The target is the DUF4176 domain-containing protein from Aggregatibacter kilianii.

Target sequence: MLPLGSVVRLKDSIENAKLLIIARLVVVERDGVEGYFEYAACPHAIGANEKVFFYFNEEDILHIYFKGYVDEIELELNQLHEDTIRKTKLPRLKIRK

Starting binder sequence: HLPPGDRVKLPVKFPRRSGERALPQLSVELPDGALYPLALVEAPPVRTAAEAEAAARRLIDALGFDDVEVVEIEEDDDDITVTAYARLN

Predicted structure:
Amino acid sequence: MLPLGSVVRLKDSIENAKLLIIARLVVVERDGVEGYFEYAACPHAIGANEKVFFYFNEEDILHIYFKGYVDEIELELNQLHEDTIRKTKLPRLKIRK
Amino acid sequence: HLPPGDRVKLPVKFPRRSGERALPQLSVELPDGALYPLALVEAPPVRTAAEAEAAARRLIDALGFDDVEVVEIEEDDDDITVTAYARLN
């Protein structure tokens, strides 16, 4: 998974030109189904000032502008996120068109 | 390191008020006391400790952890924090 602080652009998104990843593994309910998205991000230019975050998965990323900071702790947490996603009973949700 | 099968300490923080920028958050607590976020949860605020405990147990189970044991519930003006131990299969 991408580190926190990574900056990306999503497929088919003009309004979300650059997104700053601030979380990995987001649990939400959509259409009566509880599941997860792999990433949550805010607009890079604005930061986390909005109450609504953009949720998406690896498959939704068109381009990576910047990979976030990586150290030993980040590597361990990344492994924990990947292990949790592999074991979770929750379905992976997909973004809406 | 957090190998599979070991028990991990999982504080789950629930904001008491809607409209705050903070979401409910499940963290892992390392032996040195450092907290690292594992999951954000898009959910409404909880009102009571009982609601928070039920929500935390459900979340931890849904994420694939086993043997959930709640050991502490802490309340302040802003949050209810449910601390549990669980195993990741």

Binding was never measured, so every structure and outcome described here is a computed prediction.

The first round made the binder edit H1->S, which ranked about level with the starting design. Histidine and serine alike only grazed target E76 from the binder's N-terminal loop, suggesting that little depended on this side chain. The starting design remained the incumbent, the running best on which each new round was built.

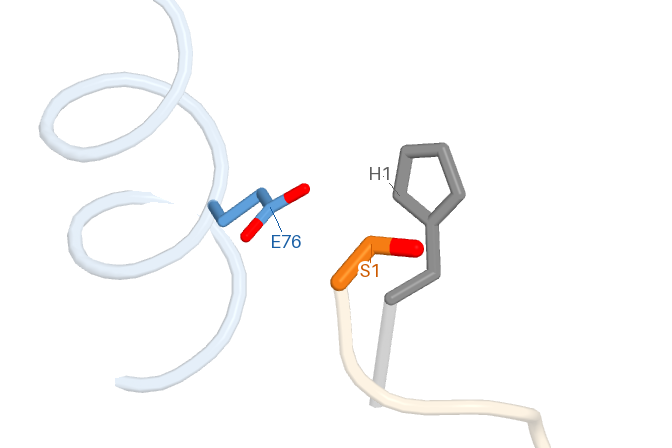
Binder edit H1->S near target E76, with the old side chain in gray, the new one in orange and target residues in blue. Each close-up shows one of several predicted models, with close polar atoms joined by dashes; the description keeps to bonds found in a majority of the models.

L88->K, in the binder's C-terminal loop, left predicted affinity essentially unchanged. Leucine had rested against target K87, whereas lysine made only glancing contact with L80, D83 and K87 on that target helix. Loosening this contact seemed to cost little, but the edit was not kept.

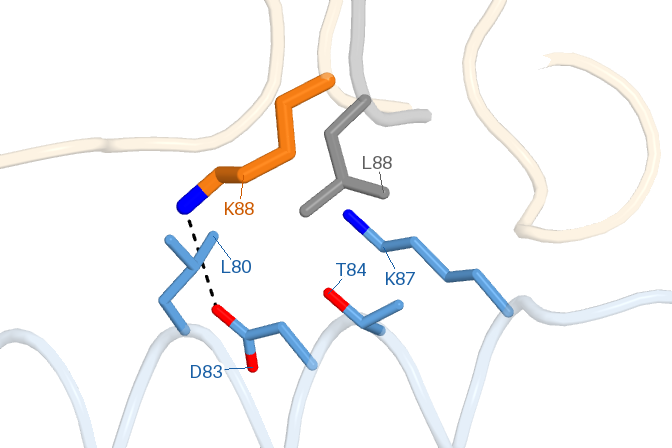
Binder edit L88->K beside target L80, D83, T84 and K87.

The next round combined L40->E in the binder's third strand with D61->W in its first helix, and ranked far lower. L40 had sat against target A23 and formed backbone hydrogen bonds with target L25 and V27, while D61 had made a salt bridge to target K89. The variant could not be placed reliably on the target and was dropped. Burying a charge where the strands paired could explain this, as could trading the salt bridge for a bulky ring.

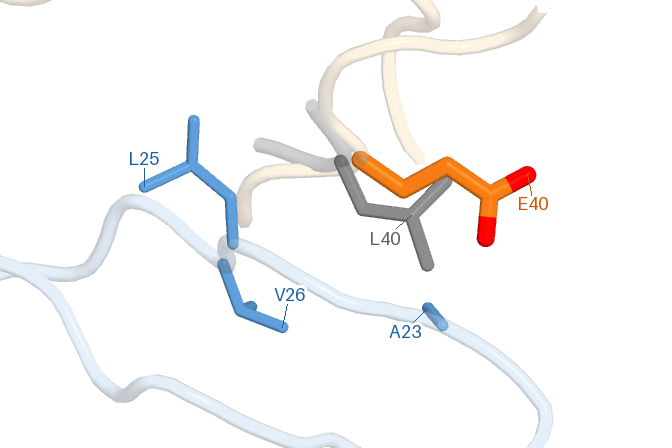
Binder edit L40->E, overlaid on the incumbent's pose, with target A23, L25 and V26.

With L38->I in the third strand and R58->L in the first helix, predicted affinity was far lower. Binder L38 had nestled against target L80 and H81, with a backbone hydrogen bond to H81, and binder R58 had formed a salt bridge with target E34. The variant's binding mode was uncertain, and both edits were discarded. Isoleucine branches closer to the backbone and may have fitted poorly, though the charge at 58 was removed at the same time.

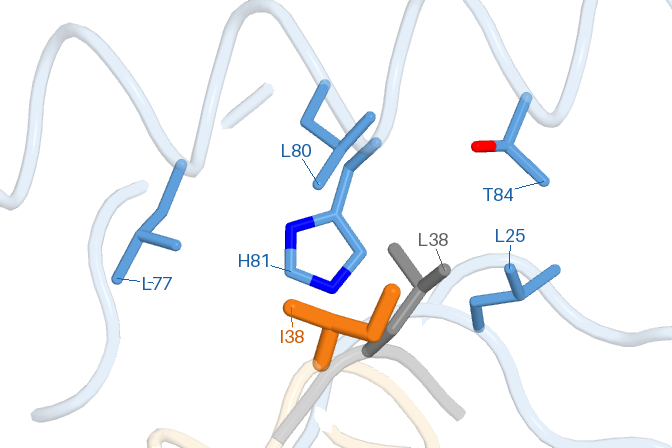
Binder edit L38->I, overlaid on the incumbent's pose, among target L25, L77, L80, H81 and T84.

K9->Y in the first strand and A62->L in the first helix together ranked higher, and this variant became the incumbent. Neither residue at binder position 9 had lasting contact with the target. Like alanine, L62 lay against target L90 and hydrogen-bonded through its backbone to target T88 and K89. The larger side chain plausibly buried more nonpolar surface there, but the contact partners were the same and neither edit was tested alone.

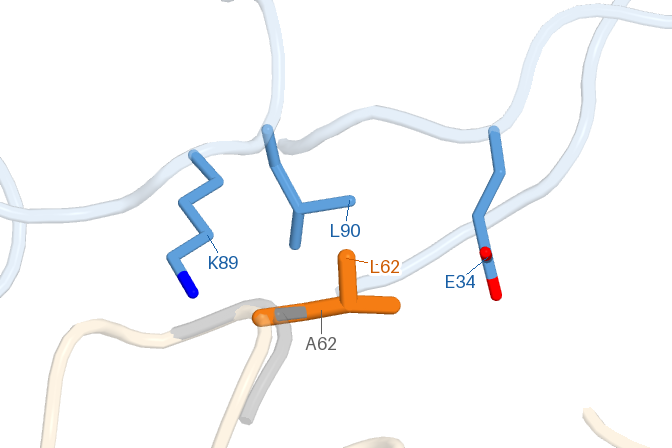
Binder edit A62->L with target E34, K89 and L90.

Predicted affinity was lower after A39->L in the third strand, so alanine stayed. Both side chains leaned on target L25, and the contacts offered no clear explanation. Leucine may have been too bulky for a position so close to the backbone pairing between binder and target.

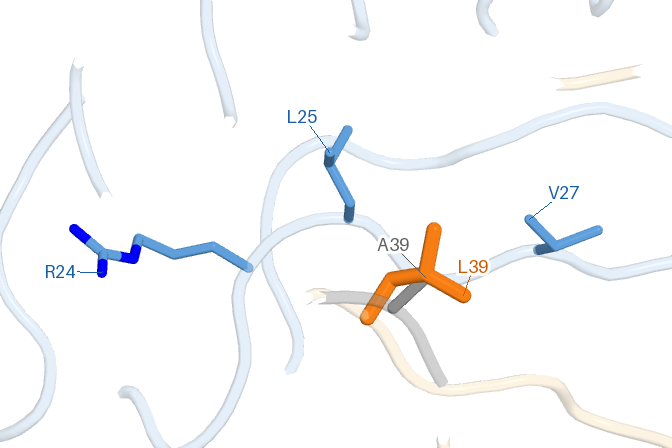
Binder edit A39->L next to target R24, L25 and V27.

A round pairing A39->G with L62->K ranked about the same as the incumbent and was not carried forward. Glycine gave up the snug contact with target L25, only skimming it and R24. Lysine preserved the backbone bonds to target T88 and K89 and the contact with L90, and added a salt bridge to target E34. Binder L63 also gained contact with target L25. Gains and losses may have cancelled, with lysine's long aliphatic stem standing in for leucine.

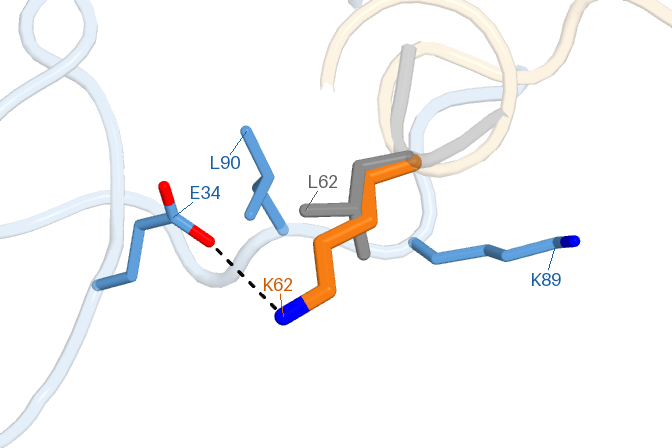
Binder edit L62->K with target E34, K89 and L90.

K13->L in the first strand, together with R58->D, made no appreciable difference to predicted affinity, and the incumbent stood. Binder position 13 had no stable target contact in either form. Aspartate at 58 lost the salt bridge to target E34 and found no new partner, which suggested that this bridge was dispensable.

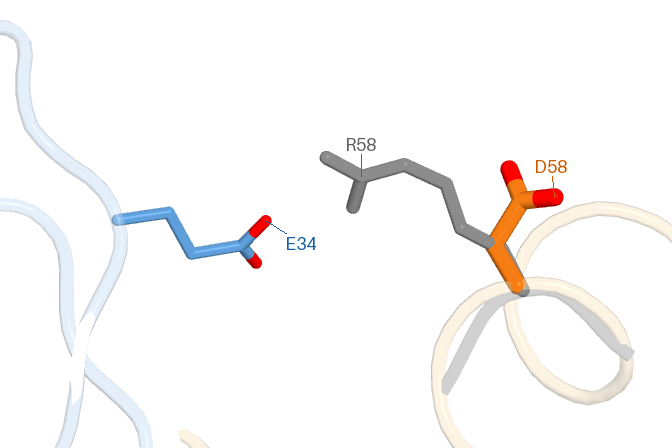
Binder edit R58->D and target E34.

The variant carrying L30->D in the second strand and E42->M in the loop after the third ranked far lower and was set aside. Aspartate lost the hydrophobic contact that binder L30 had made with target L77. Methionine retained the backbone bond to target V27 and the contacts with V28 and Y55, but lacked glutamate's salt bridge to target R30 and hydrogen bond to Y55. Either edit could have been responsible, and new contacts from binder L38 to target L25 and T84 did not compensate.

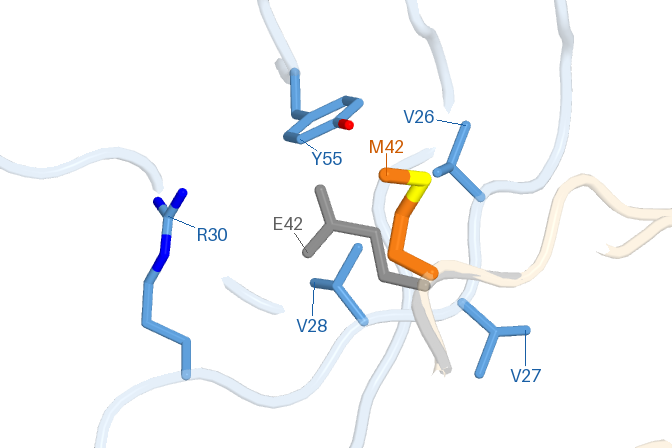
Binder edit E42->M among target V26, V27, V28, R30 and Y55.

On its own, L63->Y in the first helix gave a far lower predicted affinity. Leucine had been tucked against target T84, while tyrosine yielded no dependable arrangement of the complex. The space between the target's helix and strand was probably too tight for a large ring with a polar hydroxyl. Leucine was retained.

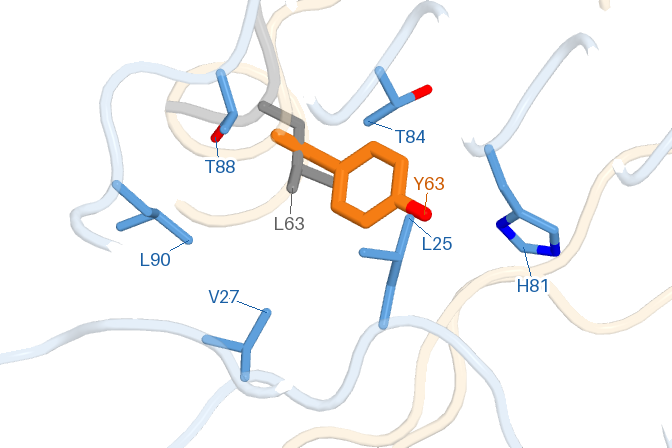
Binder edit L63->Y among target L25, V27, H81, T84, T88 and L90.

The loop edits F65->E and L88->M jointly ranked far lower, and neither was kept. Binder F65 had only brushed target T84, and glutamate gained a salt bridge to target K87. Binder L88, which lay against target L80 in this incumbent, gave way to a methionine that scarcely reached K87, and binder L38 lost its packing with target H81. The new charge pair apparently could not replace that packing. F65 may also have supported the binder's own fold.

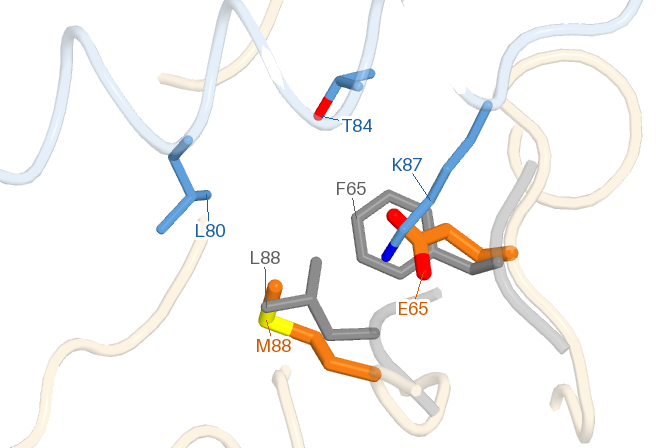
Binder edits L88->M and F65->E near target L80, T84 and K87.

N89->Q at the binder's C-terminus left the ranking much as it was. Asparagine had been only marginally in contact with target K87 in the incumbent, and glutamine formed a backbone hydrogen bond to it. Such a bond at a mobile chain end may be worth little, and the edit was not adopted.

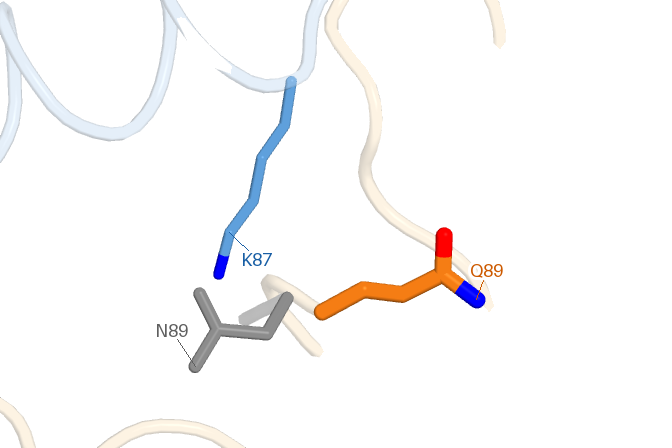
Binder edit N89->Q beside target K87.

When the loop edit D32->W was combined with L62->V, predicted affinity was lower and the incumbent stayed. Tryptophan settled against target I73, which aspartate had only grazed. Valine kept leucine's contacts with target T88, K89 and L90, so no lost contact explained the result. Valine is shorter and less suited to a helix, but a cost from the tryptophan was also possible.

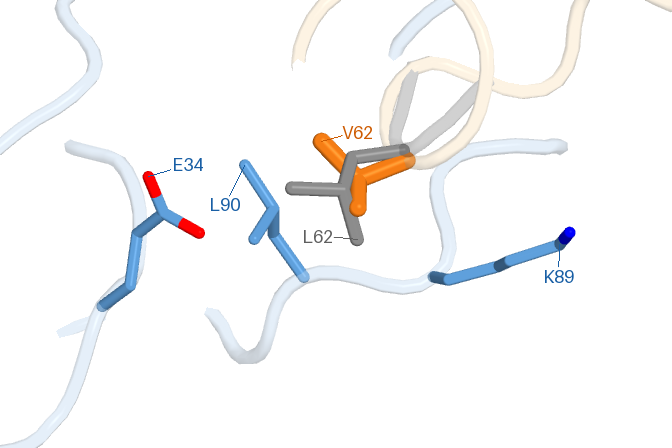
Binder edit L62->V with target E34, K89 and L90.

P31->S, in the loop after the second strand, ranked higher and joined K9->Y and A62->L in the incumbent. Proline had made no persistent contact, whereas serine hydrogen-bonded to target E76 through both backbone and side chain. Serine offers an amide NH and a hydroxyl that proline lacks, and both suit a carboxylate, which probably explained the gain. Binder D32 also closed onto target I73, and binder L88 shifted from target L80 to D83 and K87.

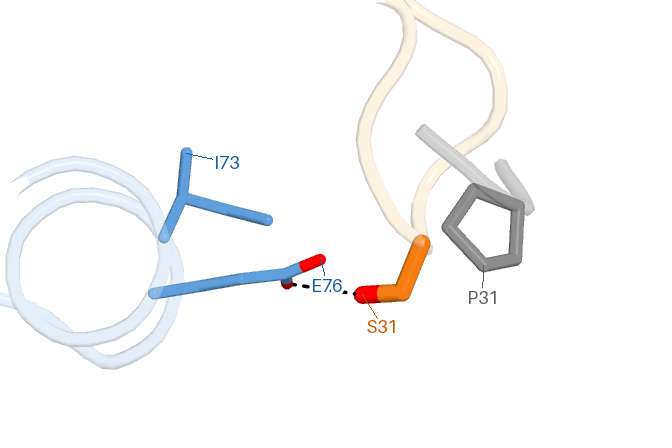
Binder edit P31->S near target I73 and E76.

Predicted affinity came out lower for L62->F, so leucine remained. Phenylalanine maintained the backbone bonds to target T88 and K89 and the contact with L90, and also pressed against target E34. A rigid nonpolar ring may have crowded that carboxylate, which the flexible lysine had been able to meet with an opposite charge.

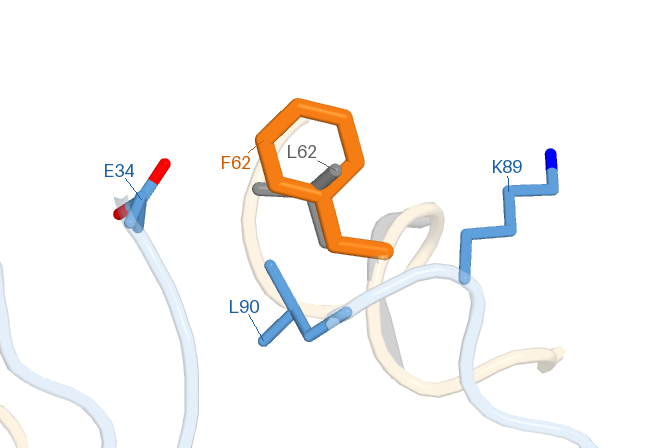
Binder edit L62->F with target E34, K89 and L90.

The loop edit L23->I, made alongside R58->D, ranked lower, and the pair was dropped. Binder position 23 exchanged a faint contact with target Y55 for a closer one with target F53, while position 58 again lost its salt bridge to target E34. Because R58->D had been tolerated earlier, isoleucine was the likelier cause, although both the accompanying edit and the incumbent had differed then.

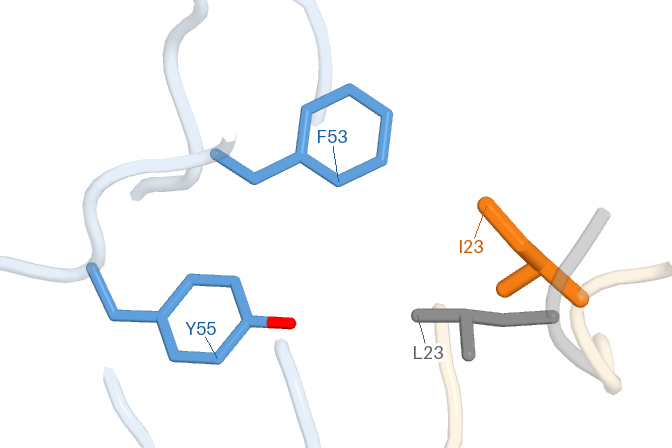
Binder edit L23->I near target F53 and Y55.

P24->E in a loop and Q25->T in the adjoining second strand lowered predicted affinity and were not kept. Neither binder position engaged the target consistently before or after. Elsewhere, binder L38 lost its packing with target H81, and binder E42 lost both its hydrogen bond and its packing with target Y55. The effect was presumably indirect, perhaps through a change in the loop's shape.

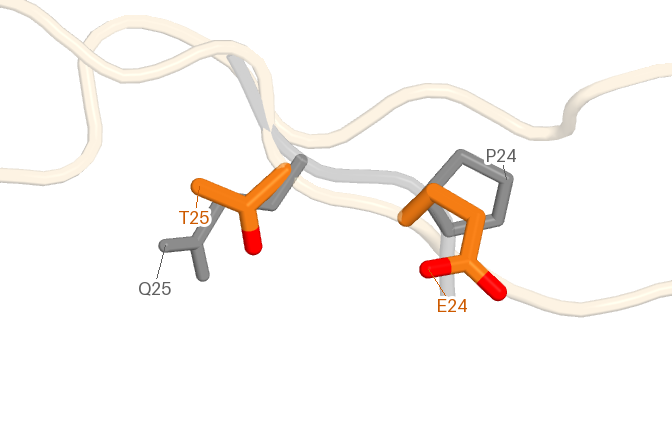
Binder edits P24->E and Q25->T, with no target residue close enough to be drawn.

The best design overall carried K9->Y, P31->S and A62->L. It ranked far higher than the starting design, and its interface was predicted with confidence.

Final binder sequence: HLPPGDRVYLPVKFPRRSGERALPQLSVELSDGALYPLALVEAPPVRTAAEAEAAARRLIDLLGFDDVEVVEIEEDDDDITVTAYARLN

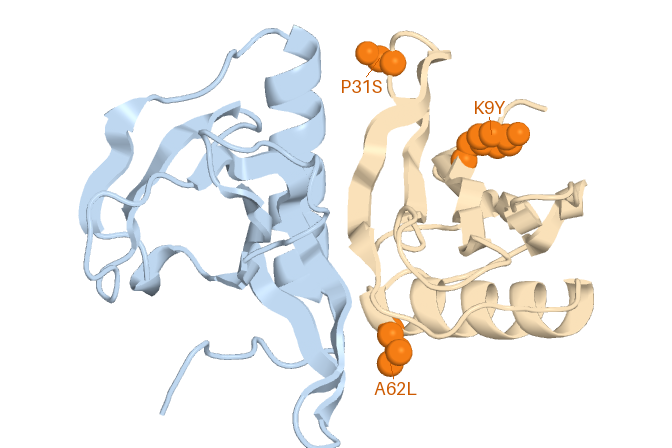
The whole final complex, with the target in pale blue, the binder in pale orange and side chains that differ from the start as orange spheres.

For this target, the predictions favored a binder that paired its backbone with target L25 and V27 through positions 40 and 42, and covered the target helix with hydrophobic side chains. Binder V28, L30, Y36 and L38 supplied that cover across target I73, L77, L80 and H81, and binder L63 extended it to target T84. The preference for leucine over tyrosine at 63 came from a single edit, as did that for alanine over leucine at 39. The case for leucine at binder 30, 38 and 40, for F65, and for glutamate at 42 facing target R30 and Y55 rested on paired edits.

At the edges of the interface, the predictions favored a hydrogen-bond donor such as serine at binder 31, facing target E76. At binder 62, beside target L90, they favored leucine, with lysine tolerated, although each arrived with another edit. Binder positions 1, 88 and 89 accepted single edits without benefit, and the salt bridge from R58 appeared optional. The changes to avoid, as modelled, were aromatic rings at binder 62 or 63, extra bulk at 39 and, less certainly, acidic replacements for the hydrophobic residues at 30, 40 and 65 or edits to the stretch from 23 to 25.